Side-chain preferences of a minibinder against a Bacillus Knr4/Smi1-like protein

A surface made largely of charged and polar loops poses a chemical problem: a binder must displace water from groups that are already well solvated, and repay that cost with complementary charges, hydrogen bonds and close packing. The site considered here, on a Knr4/Smi1-like domain-containing protein from Bacillus, is such a surface, rich in carboxylates and interspersed with basic and a few hydrophobic side chains. All structures here are computed, so every effect on binding is a prediction rather than a measurement.

Target sequence: MTEEEFRAAEKSLRASFPKAYKRLLHKKNPAEIGEWIFFPIREQGRLQKTWDDVIRQNSVCREESMPDDMIVIADNGTGDKLCLKKADGVMEETVYLWDHETAGVELYAAAIGELIENEKE

Starting minibinder: MSFYDFFRRFVESPEFKRHFYYWLYRNGIEYDFGEDTEFEEIEELFEEFREEFMEFMMERFRRRYR

Predicted structure:
Amino acid sequence: MTEEEFRAAEKSLRASFPKAYKRLLHKKNPAEIGEWIFFPIREQGRLQKTWDDVIRQNSVCREESMPDDMIVIADNGTGDKLCLKKADGVMEETVYLWDHETAGVELYAAAIGELIENEKE
Amino acid sequence: MSFYDFFRRFVESPEFKRHFYYWLYRNGIEYDFGEDTEFEEIEELFEEFREEFMEFMMERFRRRYR
């Protein structure tokens, strides 16, 4: 993906992603960590692989019970989501789990880097 | 909800395409499907890989409830 494509996602979501998120998606788009498949950054030249992108998942596909300050970044096919919390135009590093059965949000990892380390088994 | 009940609903859902297409991609399997592709066009390839894809999804449920 290009920097323009990445910045378009940040503009649409009105927040900047953590550096670790940017590094992850630049290496592979869509990306995967353990069971978690990250929504892609939309790429005009690769829409077949990137049409179900992070902007779409936080707008037309957004769960009604999702807290307003959460940006959904991944799912694992069970209905559960990983989220970053948005505050003052910045997505914080902490990764939260949104539980689809309870609509509850809980701490999942301190950062994407920790998520990567936890899945190296 | 059991994995069986979830999986039965999942293959009929709009989210099916995201996870099945990603599974094909990660396994190096070529496909020419998109957002608007009908299940009937996907079905033959899905049945070919049903057991592998089902295990991929089931592992997510096992990790969730572990």

The 66-residue binder has three helices and meets the target mainly through the second, the third and the loop between them. Each mutant is made from, and compared with, the best design so far, called the working design.

1. With R60H, computed binding goes down, and the starting design stays. In the third helix, Arg60 forms a salt bridge with target Glu32, hydrogen-bonds to the backbone of target Glu35 and lies against target Asn76. The mutant cannot be placed reliably, but a shorter, mostly neutral histidine probably lacks the reach and charge for these interactions.

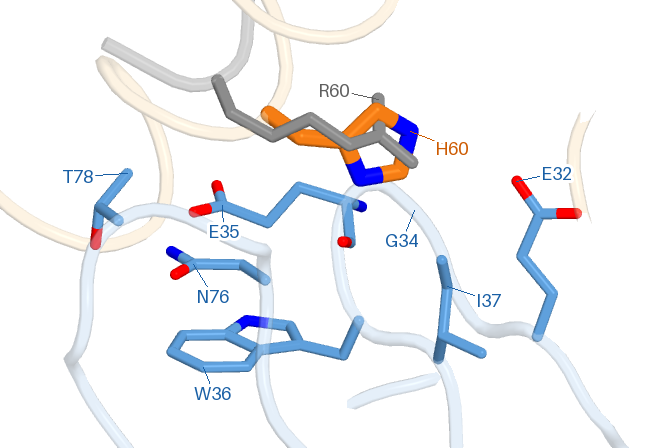
R60H overlaid on the earlier design's pose, with the old side chain gray, the new one orange and target residues, including Glu32, Glu35 and Asn76, blue. These views use one predicted model apiece and draw its polar contacts as dashes; the text follows the consensus of the predictions, so the two can differ.

2. Y25D makes predicted binding far stronger, and this mutant becomes the working design. Tyr25, in the second helix, rests against target Lys28 and Lys49, whereas Asp25 keeps the Lys49 contact and forms a salt bridge there. A carboxylate plausibly suits this basic corner better than an aromatic ring. Elsewhere, binder Phe10 and His19 gain packing against target Gly77 and Ile37 respectively, which may contribute.

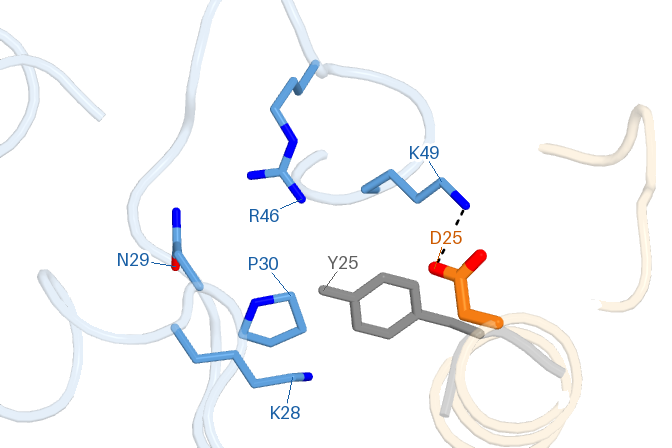
Y25D with target Lys28, Pro30 and Lys49.

3. Y21W weakens predicted binding and is set aside. Binder Tyr21 lies against target Trp51, but the larger indole meets target Lys49 instead. Although binder Phe61 gains contact with target Thr78, the salt bridges from binder Arg60 to target Glu32 and from binder Arg63 to target Glu119 disappear, suggesting that the extra bulk unsettles the wider interface.

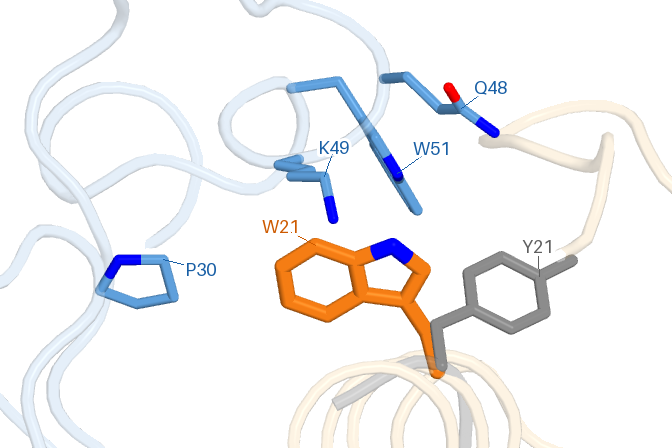
Y21W with target Pro30, Gln48, Lys49 and Trp51.

4. Computed binding goes up with H19F, which is carried forward. In the second helix, His19 sits against target Ile37, Asp75, Asn76 and Gly77, hydrogen-bonding to Asp75 and the Gly77 backbone. Phenylalanine covers the same four residues without those bonds. A nonpolar ring of this size may fit well while costing less to remove from water.

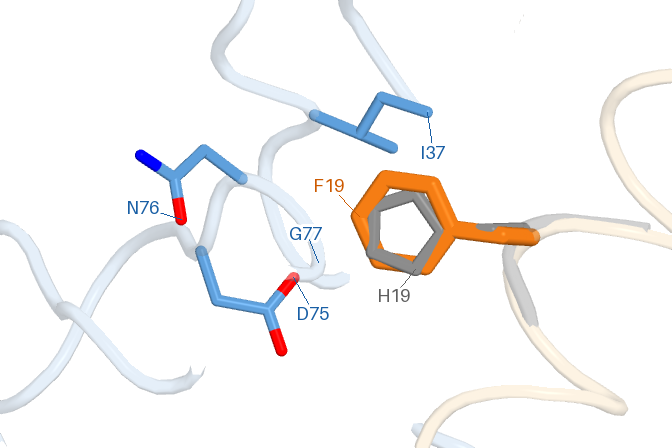
H19F with target Ile37, Asp75, Asn76 and Gly77.

5. F49Y leaves predicted binding about the same and is not adopted. Neither ring at this third-helix position makes lasting contact with the target, so the added hydroxyl presumably has little to offer the interface.

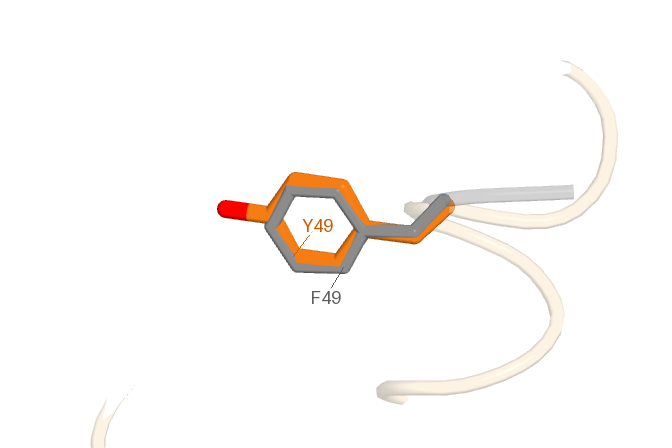
F49Y, with no target residue near enough to draw.

6. E59P sends computed binding sharply down, and the working design is unchanged. Binder Glu59, in the third helix, has no steady partner on the target, and the mutant's placement is uncertain. Proline lacks a backbone amide hydrogen and can distort a helix in some sequence contexts, but the contacts do not establish a cause.

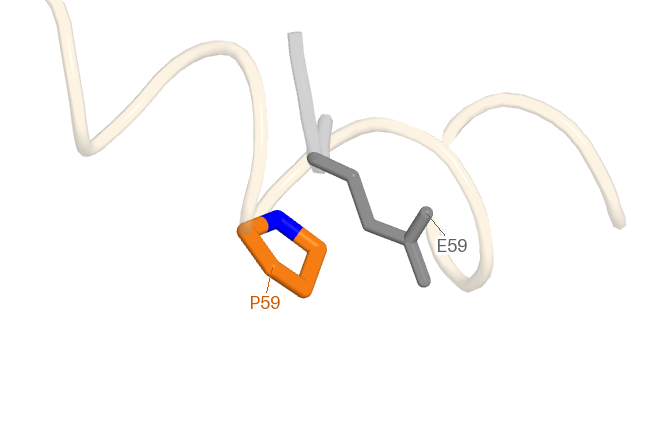
E59P overlaid on the earlier design's pose, with no target residue near enough to draw.

7. Predicted binding is weaker with F19W, so Phe19 stays. Tryptophan still touches target Ile37, Asp75, Asn76 and Gly77, but binder Phe6 and Phe10 both lose contact with that glycine. The larger ring may hold the first helix away from the target loop.

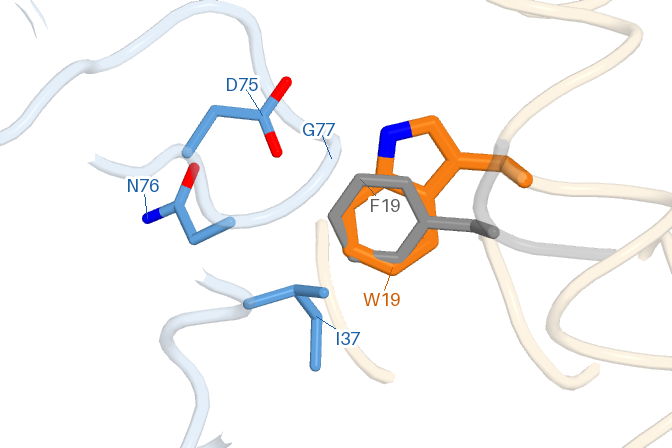
F19W with target Ile37, Asp75, Asn76 and Gly77.

8. Y65E lowers computed binding and is dropped. Near the binder's C-terminus, Tyr65 only grazes target His100 and Glu101, and glutamate finds no lasting partner. An extra negative charge is probably unwelcome beside this acidic patch.

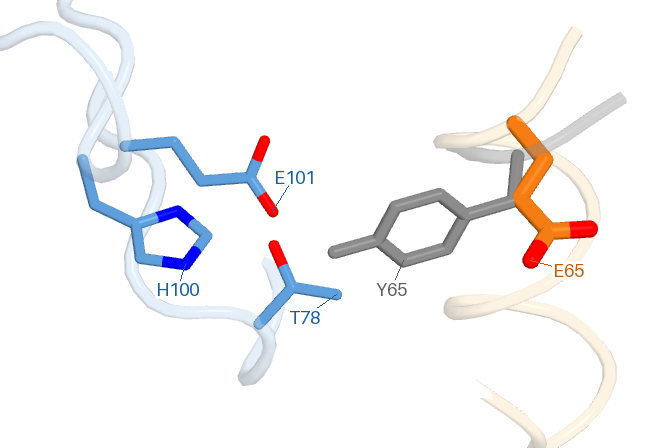
Y65E with target Thr78, His100 and Glu101.

9. With F19R, predicted binding is far weaker, and the mutation is rejected. The ring that covers target Ile37 and the Asp75 to Gly77 loop is gone, and no dependable pose emerges. Although target Asp75 offers an opposite charge, burying a long, strongly hydrated side chain here probably costs too much.

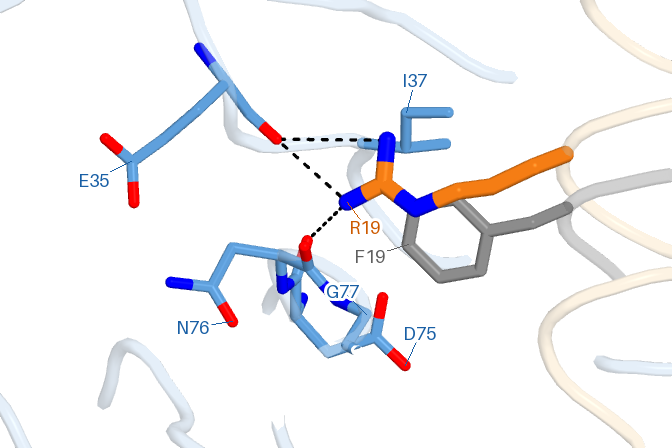
F19R with target Glu35, Ile37, Asp75, Asn76 and Gly77.

10. Computed binding falls steeply with M57T, which is discarded. Binder Met57 only brushes target Asn76 and Gly77; threonine loses even that, and binder Phe6 also parts from target Gly77. Such light contacts hardly explain so large an effect. A short, β-branched residue may disturb the third helix or its packing within the binder.

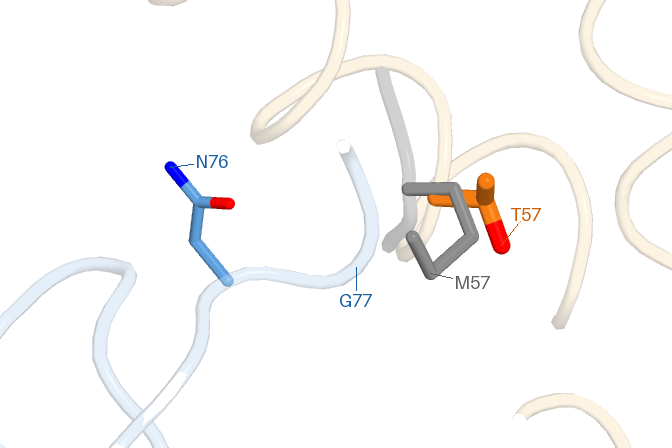
M57T with target Asn76 and Gly77.

11. F33Y+E35W+R63N gives weaker predicted binding, and none of the three is kept. Binder residue 33 retains its backbone hydrogen bond to target Gln48. Replacing binder Glu35 with tryptophan preserves packing against target Trp51 but removes the salt bridge to target Arg56. Binder Asn63 hydrogen-bonds to target Glu35, where arginine pairs with both that residue and target Glu119. Binder Arg60 also loses its bridge to target Glu32. Lost charge pairing is a likely cause, though no single mutation can be blamed.

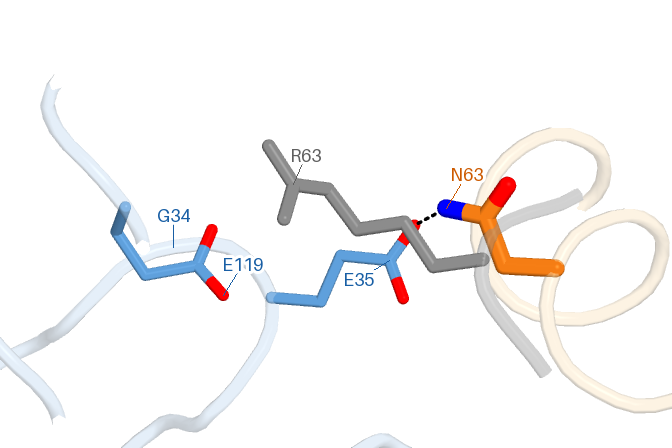
R63N with target Gly34, Glu35 and Glu119.

12. After Y31W, computed binding is essentially unchanged, and Tyr31 remains. This binder loop position keeps its backbone hydrogen bond to target Gln48, while trading a hydrogen bond to target Lys49 for packing against both residues. Binder Phe33 loses its own backbone bond to target Gln48, so gains and losses may cancel.

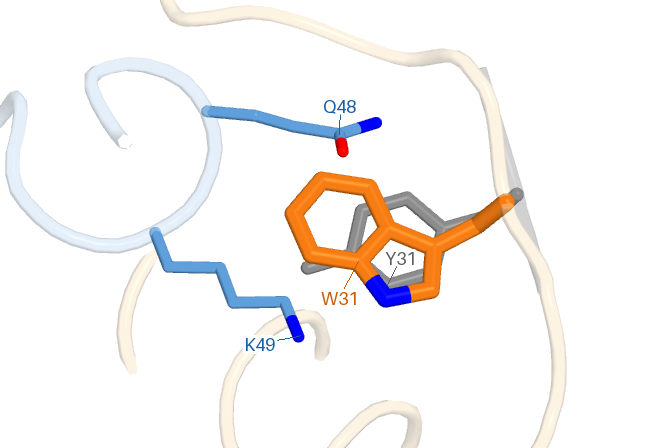
Y31W with target Gln48 and Lys49.

13. F56H brings computed binding down and is not retained. From the third helix, Phe56 leans on target Ile37, one of the site's few hydrophobic side chains. Histidine makes no persistent contact, and although binder Arg60 now touches that isoleucine, it seems a poor substitute for a nonpolar ring.

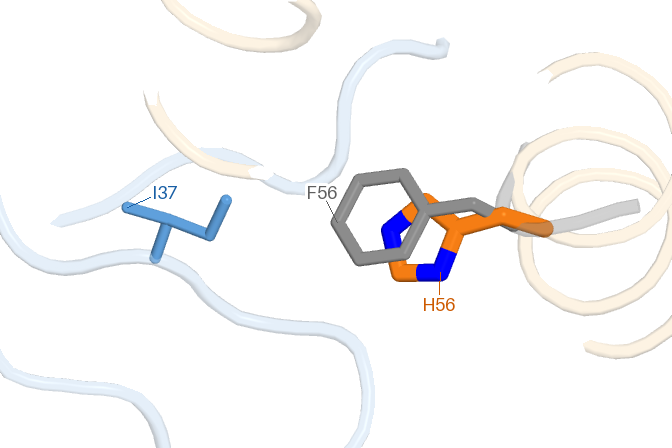
F56H with target Ile37.

14. Predicted binding is stronger with Y4E+D5E+E59P, and all three mutations enter the working design. None of these positions steadily touches the target before or after, and binder Tyr21 loses its packing against target Trp51, so the contacts do not explain the gain. The proline that is so costly alone in mutant 6 is accommodated alongside the two first-helix changes, a sign that a mutation's effect can depend on its company.

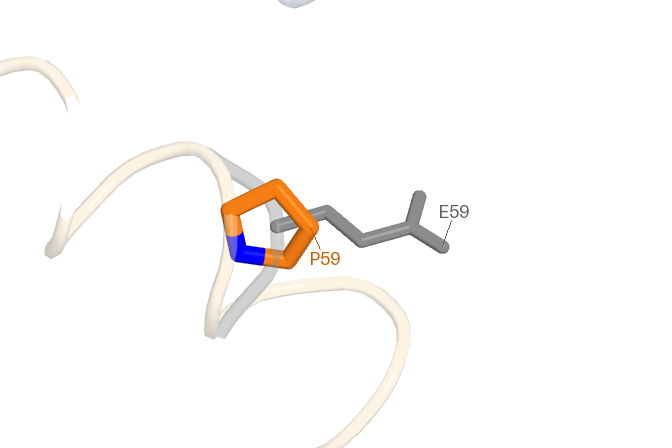
E59P within the triple mutant, with no target residue near enough to draw.

15. F6W makes no appreciable difference to predicted binding and is left out. Either ring at this first-helix position rests on target Thr78, and binder Tyr21 regains contact with target Trp51. There appears to be room for a larger aromatic group, but little reward.

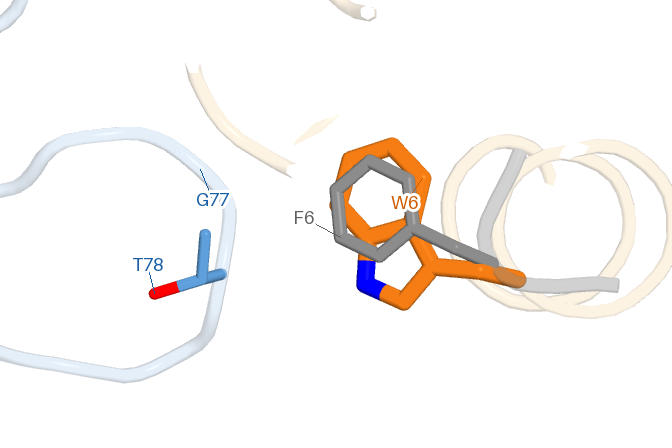
F6W with target Gly77 and Thr78.

16. F19I+D32E+R64Y drives computed binding far down, leaving the working design as it is. Binder Ile19 keeps only target Ile37 of phenylalanine's four partners, while binder residue 32 skims target Gln48 in either form. Binder Tyr64 still touches target Thr78, but exchanges arginine's salt bridges to target Asp80, Asp99 and Glu101 for hydrogen bonds to target Asn76 and Asp80. Poorer loop coverage and lost charge pairing could both matter, and their shares cannot be separated.

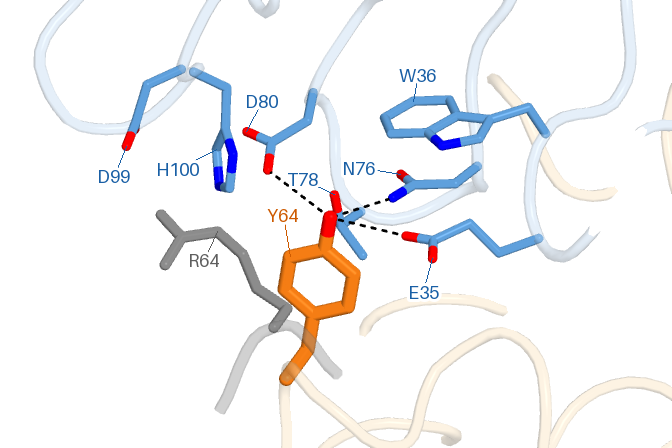
R64Y with target Asn76, Thr78, Asp80 and Asp99.

17. With F19Y, predicted binding is much weaker, and phenylalanine is retained. Tyrosine covers the same target residues and adds hydrogen bonds to the Asp75 side chain and the backbone from Asp75 to Gly77. However, binder Phe56 leaves target Ile37, and binder Arg63 loses its salt bridge to target Glu119. Accommodating the hydroxyl may displace the third helix at a cost the new bonds do not repay.

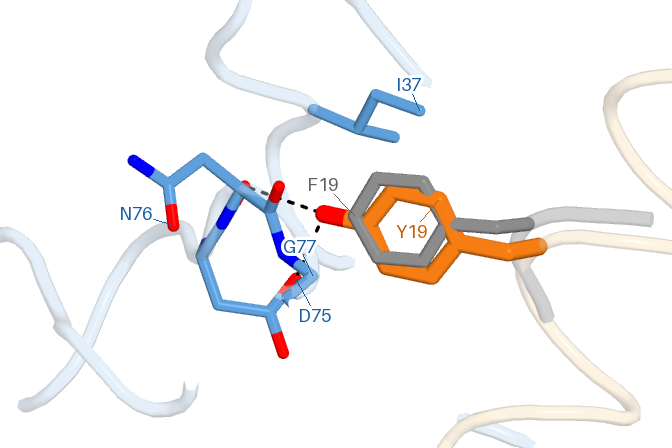
F19Y with target Ile37, Asp75, Asn76 and Gly77.

The best design overall is mutant 14, which carries Y4E+D5E+H19F+Y25D+E59P relative to the start. Its predicted binding is far stronger than the starting design's, and its interface is modelled with confidence.

Final sequence: MSFEEFFRRFVESPEFKRFFYYWLDRNGIEYDFGEDTEFEEIEELFEEFREEFMEFMMPRFRRRYR

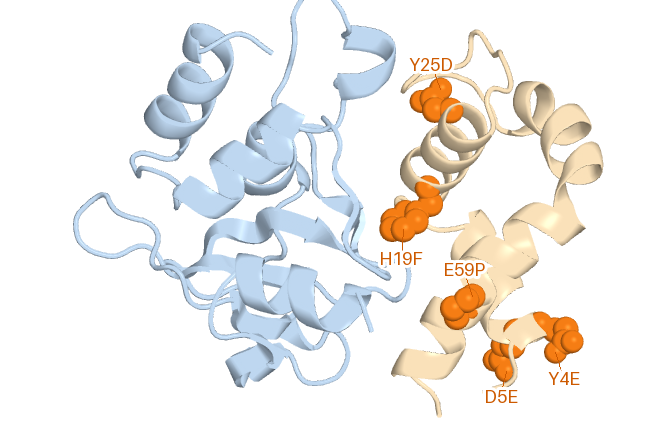
The whole final complex, with the target pale blue, the binder pale orange and side chains that differ from the start as orange spheres.

The predictions favor a binder with nonpolar packing at the center and matched charges around it. Binder position 19 is best served by phenylalanine, covering target Ile37 and the Asp75 to Gly77 loop, with support from binder Phe56, Phe10 and an aromatic ring at position 6. Methionine is strongly preferred to threonine at position 57.

For the target's acidic groups, the favored design supplies arginines: binder Arg18 for target Asp52 and Asp75, binder Arg26 and Arg60 for target Glu32, binder Arg63 for target Glu35 and Glu119, and binder Arg64 for target Asp80, Asp99 and Glu101. Of these, only Arg60 is tested alone. The basic edge takes carboxylates, with binder Asp25 facing target Lys49 and binder Glu35 facing target Arg56. Binder Tyr22 adds packing and hydrogen bonds around target Glu32, while the backbone at binder positions 31 and 33 holds target Gln48.

The predictions argue against larger, polar or charged side chains at binder position 19, tryptophan at 21, histidine at 56 or 60 and a carboxylate at 65, and against new hydrogen bonds that come at the expense of existing packing and salt bridges.